The target is an N-acetyltransferase from the Bacteroidota/Chlorobiota group.

Target sequence: MANPPPFDVEIDKLTRSIENAISGDSFKTQTLELTTNDLKRLKKSEWLFDWKSEVKQVDKTVYKLVILENTSIIQGLISLQDRGDHIFMALIESSKFNRGAEKVYLGVPGNLVAFACKLSFDKGYGGYVSFESKTKLKEHYQKSLGAHVLFGNVMALDTKAAHKLIHQYFPEN

Starting minibinder sequence: MRRRSESDLSDAEILQALRFARSLAREYLRQGGDETEAEVEEEVIRRTFIIADEPDEERVRELLERYLAAD

Every structure and every effect on binding described here is a computational prediction rather than a measurement.

## Step 1: L24R/V44A

Problem: Describe the predicted binding consequence of the binder mutations L24R/V44A.

Solution: Decline. L24R puts a charge in place of a hydrophobic side chain in helix 1, and V44A shortens another in helix 2. Neither design can be placed reliably on the target, so contacts cannot explain the result. The starting design remains the parent sequence, on which the next step builds.

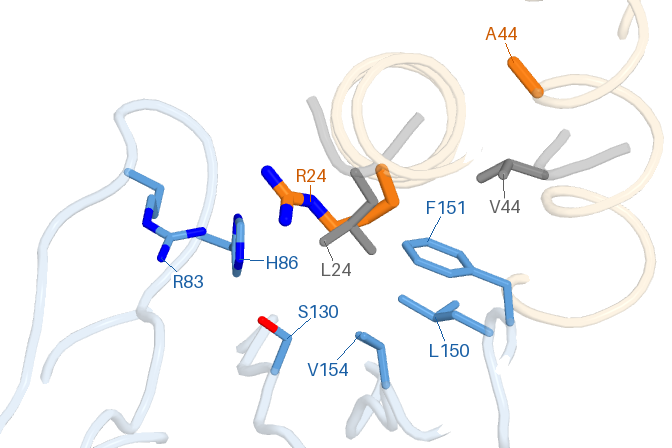
L24R/V44A, with old side chains in gray, new ones in orange, and target residues including H86, S130 and F151 in blue. These views use one predicted model apiece and draw its polar contacts as dashes; the text goes by what most predictions agree on, which may be fewer bonds.

## Step 2: S23K

Problem: Could S23K weaken the interaction with the target?

Solution: Yes, it is predicted to weaken it. A small hydroxyl side chain in helix 1 becomes long and positively charged. The binding geometry is uncertain before and after, leaving the cause open. The mutation is dropped.

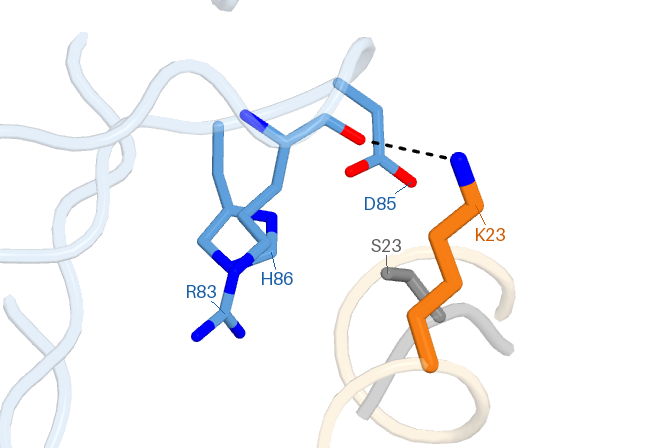
S23K, shown with target residues R83, D85 and H86.

## Step 3: V44Y

Problem: Is the V44Y variant a poorer binder of the target than the parent sequence?

Solution: No, it is modelled as roughly equivalent. With either valine or a large aromatic ring at this helix 2 position, the binder finds no well-defined placement. V44 stays.

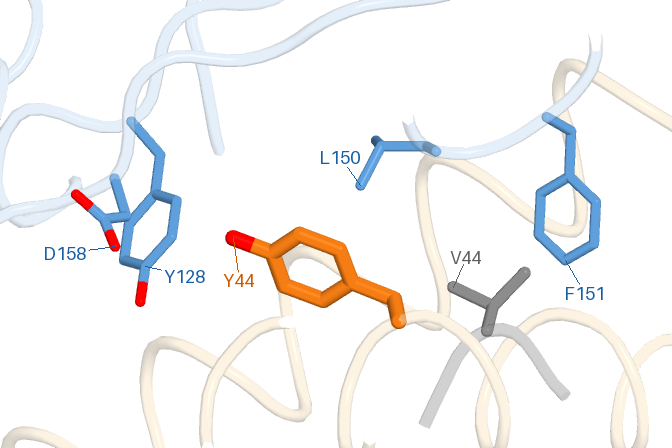
V44Y, shown with target residues Y128, L150, F151 and D158.

## Step 4: R47F

Problem: Describe the predicted binding consequence of R47F.

Solution: A large improvement. The binder now takes up a credible position, with F47 in helix 2 resting against the target's H148 and L150. These strand residues probably suit a nonpolar ring better than a flexible, charged arginine, which is costly to remove from water. R47F enters the parent sequence.

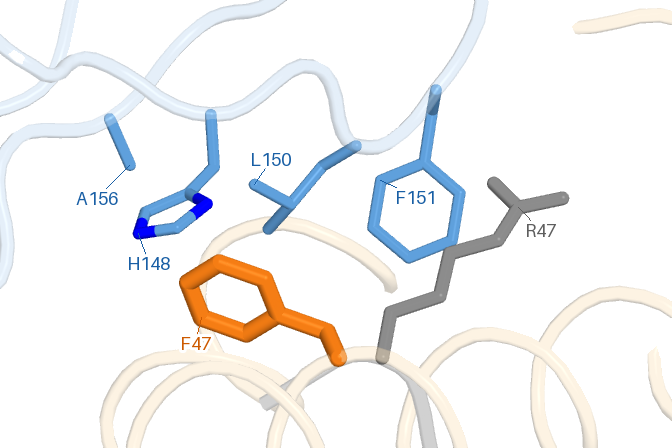
R47F, shown with target residues H148, L150, F151 and A156.

## Step 5: R19A/F20S

Problem: Could R19A/F20S weaken the interaction with the target?

Solution: Yes, it is expected to weaken it greatly. In the parent's helix 1, R19 only grazes target D85, whereas F20 nestles among the target's H86, Y128, S130 and A156. The variant has no dependable placement. Losing the ring is the likelier cause, since serine cannot fill that space, but neither mutation is tested alone. Both are dropped.

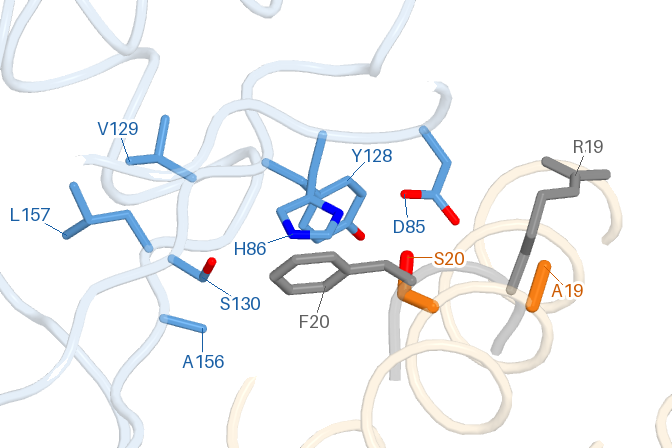
R19A/F20S laid onto the parent's pose, with target residues including D85, H86, Y128, S130 and A156.

## Step 6: A25L/F47W

Problem: Is the A25L/F47W variant a poorer binder than the parent sequence?

Solution: Yes, it is predicted to be poorer. A25 in helix 1 sits against target F151, which the larger leucine hardly contacts. In helix 2, W47 keeps target L150, hydrogen-bonds to its backbone and reaches F151, but gives up the contact F47 has with target H148. Extra bulk may spoil the fit at either position. Neither mutation is kept.

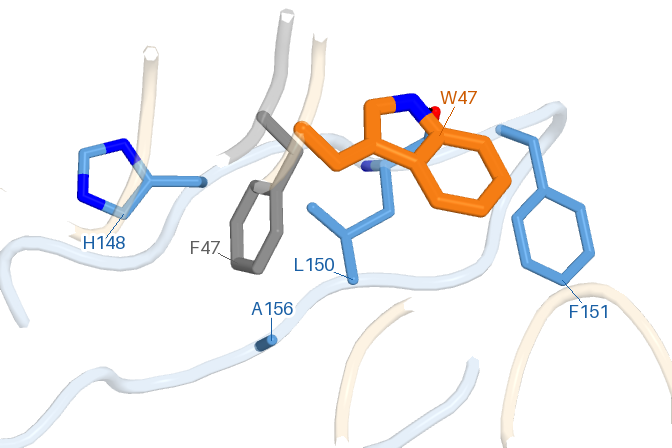
F47W, shown with target residues H148, L150, F151 and A156.

## Step 7: S23H/E43W

Problem: Describe the predicted binding consequence of S23H/E43W.

Solution: Decline. H23 in helix 1 preserves serine's hydrogen bond to target D85 and adds packing against the target's R83, D85 and H86. In helix 2, E43 lies against target F151, but W43 finds no lasting partner. Binder Q16 also loses its packing against target Y128. These losses may outweigh the gains, though the blame cannot be divided. The parent sequence stands.

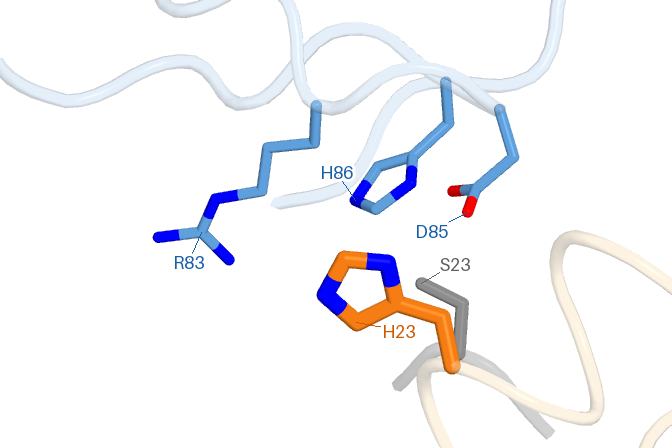
S23H, shown with target residues R83, D85 and H86.

## Step 8: S23Y/Y28I

Problem: Could S23Y/Y28I weaken the interaction with the target?

Solution: Yes, the computed weakening is severe. The parent's helix 1 uses S23 to hydrogen-bond to target D85 and Y28 to contact target F151; the variant cannot be positioned with confidence. Lysine, histidine and tyrosine at position 23 all appear in poorer designs, suggesting that a small residue fits best, although Y28I may contribute here. Both mutations are discarded.

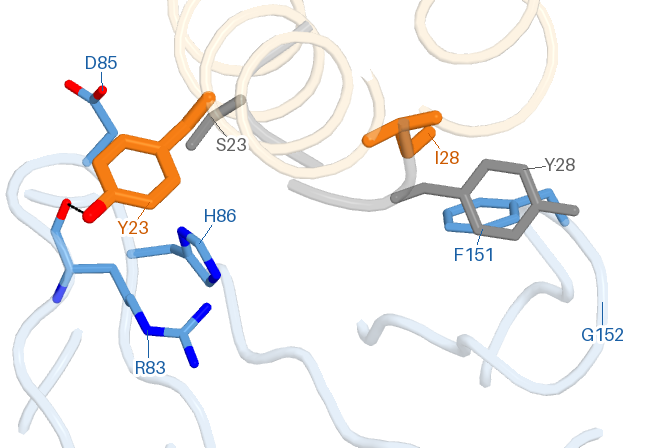
S23Y/Y28I, shown with target residues R83, D85, H86, F151 and G152.

## Step 9: Q16R/A25Q

Problem: Is the Q16R/A25Q variant a poorer binder than the parent sequence?

Solution: Yes, it is modelled as poorer. Both mutations are in helix 1. Q16 hydrogen-bonds to the backbone of target G124 and touches target Y128; arginine lies against the target's Y125 and Y128 without that bond. Q25 contacts target F151, as alanine does. The missing bond may matter, as may a polar amide beside a hydrophobic ring. Neither mutation is kept.

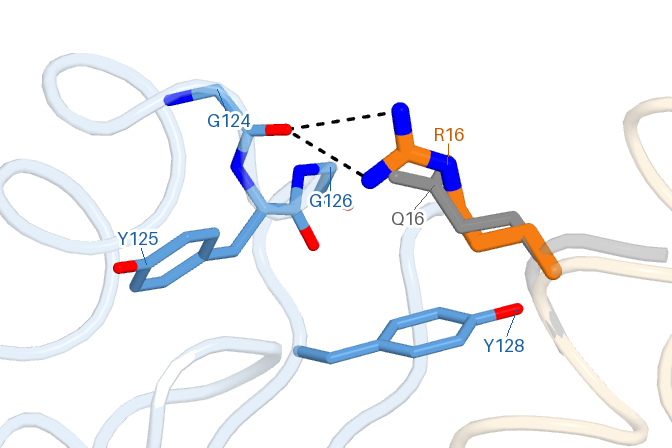
Q16R, shown with target residues G124, Y125, G126 and Y128.

## Step 10: E13R/Y28S

Problem: Describe the predicted binding consequence of E13R/Y28S.

Solution: Essentially none. In helix 1, position 13 only brushes target Y128 with either charge. S28 still meets target F151, and binder loop residue E35 now packs there too, perhaps making up for the lost ring. The parent sequence is unchanged.

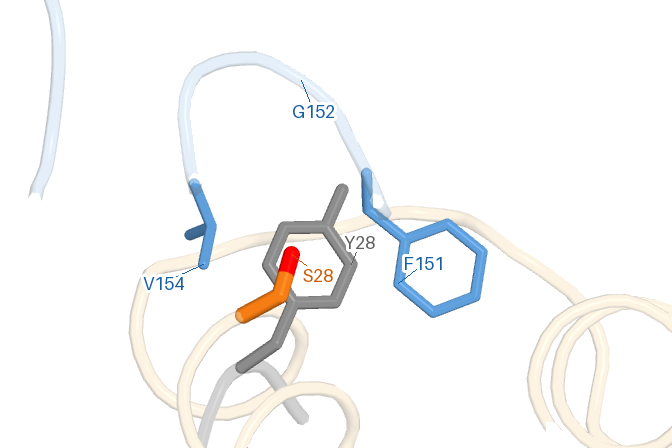
Y28S, shown with target residues F151, G152 and V154.

## Step 11: E43A/I51V

Problem: Could E43A/I51V weaken the interaction with the target?

Solution: Unlikely; it is predicted to strengthen it greatly. Both helix 2 side chains shrink. A43 keeps the contact with target F151, while V51 keeps target D158 but no longer reaches Y128. Elsewhere, binder Q16 gains a hydrogen bond to the backbone of target Y125, and binder E35 packs against target F151 and hydrogen-bonds to the backbone of target G152.

Trimming bulk, or removing a charge beside the F151 ring, may let the binder settle more snugly. The credit belongs to the pair, and both enter the parent sequence.

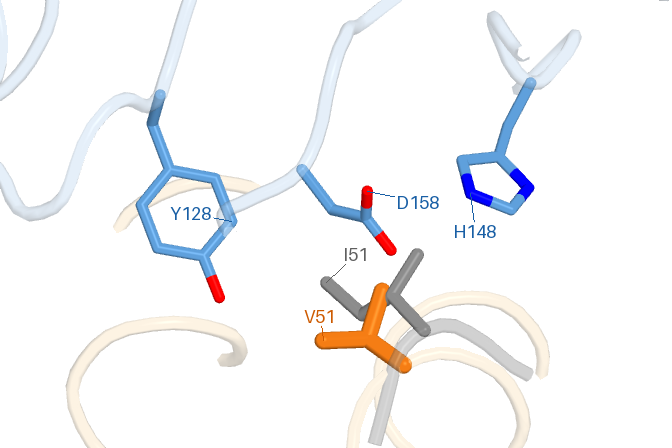
I51V, shown with target residues Y128, H148 and D158.

## Step 12: D8G/T48V

Problem: Is the D8G/T48V variant a poorer binder than the parent sequence?

Solution: No, it is predicted to be better. Neither position 8, in a loop, nor position 48, in helix 2, touches the target consistently before or after, so contacts do not explain the gain. A more flexible loop or a more hydrophobic helix residue might help the binder's own fold. Both mutations are carried forward.

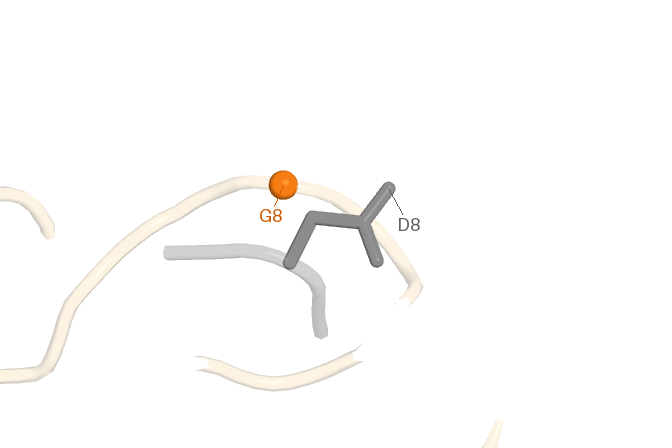
D8G, with no target residue close enough to be drawn.

## Step 13: F47W

Problem: Describe the predicted binding consequence of F47W alone.

Solution: A large decline. In the current parent, F47 lies against the target's Y128, H148 and L150. Tryptophan retains Y128 and L150 but trades H148 for target D158. The H148 contact also disappears in step 6, suggesting that the double ring cannot sit where phenylalanine does. F47 stays.

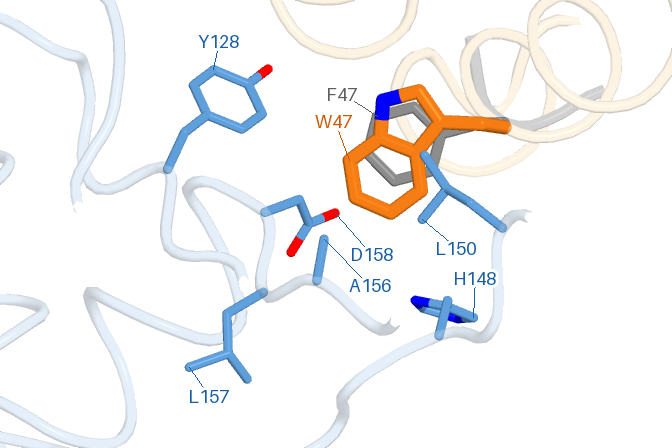
F47W, shown with target residues including Y128, H148, L150 and D158.

## Step 14: E27D

Problem: Could E27D weaken the interaction with the target?

Solution: Unlikely; it is expected to stay similar. E27 in helix 1 scarcely meets target R83, while the shorter aspartate forms a salt bridge with it. Binder Y28 also gains contact with target V154. The bridge may add little because water competes for both charges. E27 is retained.

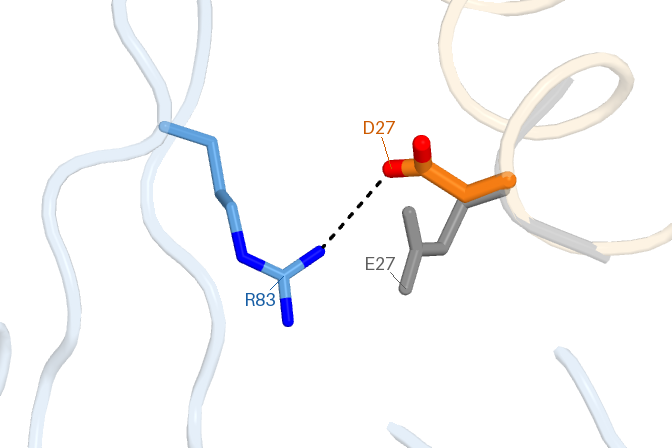
E27D, shown with target residue R83.

## Step 15: I50Y

Problem: Is the I50Y variant a poorer binder than the parent sequence?

Solution: No, it is computed to be about equivalent. Tyrosine in helix 2 turns a glancing contact with target H148 into fuller packing. Binder L24 also reaches target L150, and binder F47 reaches target A156. The contacts do not reveal why this brings no benefit. I50 stays.

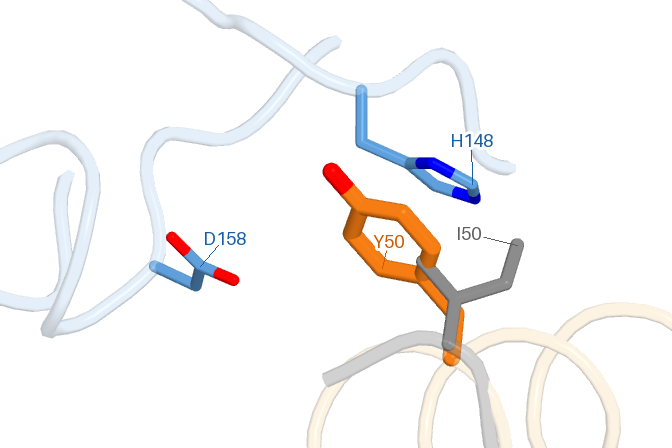
I50Y, shown with target residues H148 and D158.

## Step 16: E13T/V40M

Problem: Describe the predicted binding consequence of E13T/V40M.

Solution: A steep decline. Position 13 loses its faint contact with target Y128, while M40 in helix 2 meets target F151, as valine does. Binder L24 and Y28 gain contacts with target L150 and V154, respectively. However, binder Q16 and E35 lose their hydrogen bonds to the target backbone, and E35 leaves F151. The longer methionine may shift the binder, though E13T cannot be excluded. Both are dropped.

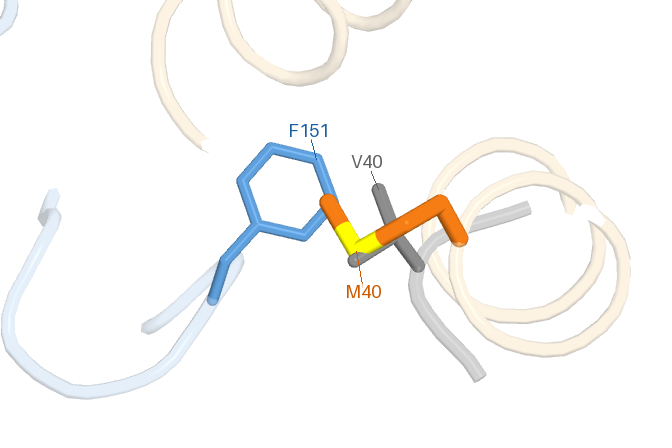
V40M, shown with target residue F151.

## Step 17: Y28W

Problem: Could Y28W weaken the interaction with the target?

Solution: Unlikely; predicted binding stays similar. Tryptophan keeps tyrosine's contact with target F151 and extends to the target's G152 and V154. Together with the serine in step 10, this suggests that this helix 1 position tolerates a range of sizes. Y28 is retained.

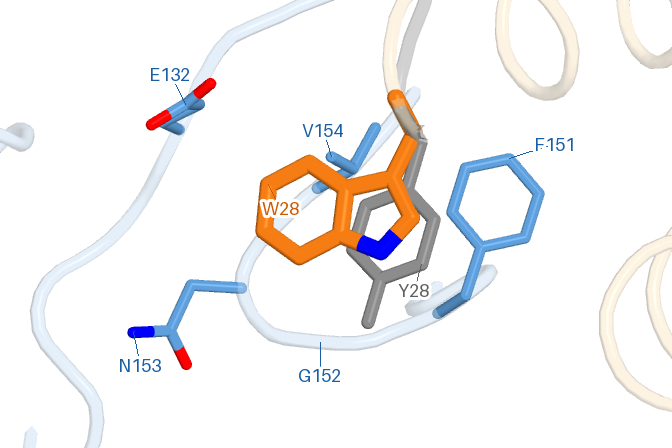
Y28W, shown with target residues including F151, G152 and V154.

## Step 18: E27D/V40L

Problem: Is the E27D/V40L variant a poorer binder than the parent sequence?

Solution: Yes, it is predicted to be poorer. D27 again pairs with target R83, L40 keeps valine's contact with target F151, and binder L24 and Y28 reach target L150 and V154. Yet binder E35 loses both its packing against F151 and its bond to target G152. Because E27D alone changes little, V40L is the probable cause. Like methionine, leucine may take up enough room to displace E35. Neither mutation is kept.

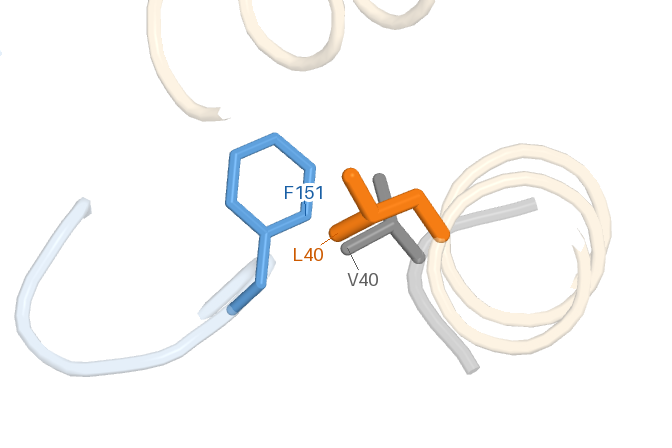
V40L, shown with target residue F151.

## What the target wants

The best design overall comes from step 12 and carries D8G/E43A/R47F/T48V/I51V. It is predicted to bind far better than the start, with a confidently modelled interface.

Final sequence: MRRRSESGLSDAEILQALRFARSLAREYLRQGGDETEAEVEEAVIRFVFIVADEPDEERVRELLERYLAAD

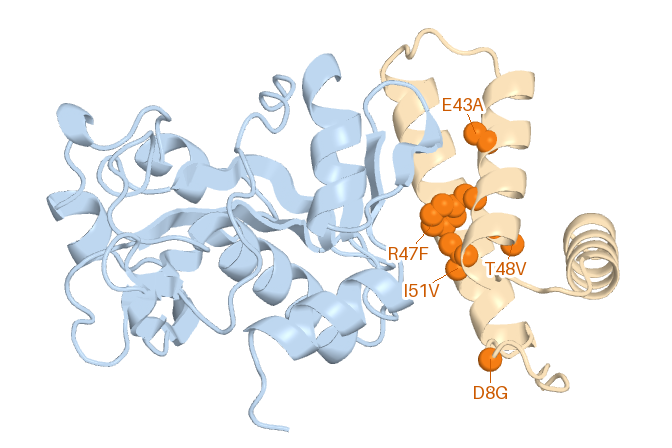
The final complex, with the target in pale blue, the binder in pale orange and the side chains that differ from the start as orange spheres.

The predictions favor two phenylalanines on the binder: F20 against the target's H86, Y128, S130 and A156, and F47 against its Y128, H148 and L150. The evidence is firmest at position 47, where single mutations put phenylalanine well ahead of both arginine and tryptophan.

They also favor a largely nonpolar surround for target F151, supplied by binder L24, A25, Y28, V40 and A43, with E35 alongside. Compact residues appear preferable at positions 25, 40 and 43, and at 51 beside target D158, although these lessons come from paired mutations. G8 and V48 help as a pair without steady target contact.

Polar contacts complete the modelled interface. Binder Q16 and E35 hydrogen-bond to the target backbone at Y125 and G152, and the small S23 bonds to target D85. Binder D53, never varied, forms a salt bridge with target K160.

The predictions argue against stripping the ring from binder position 20, enlarging positions 23, 25, 40 or 47, and giving up the Q16 and E35 hydrogen bonds. Extra contacts at positions 27, 28 and 50 bring no clear predicted gain, so the favored binder is one whose side chains fit without crowding the contacts already in place.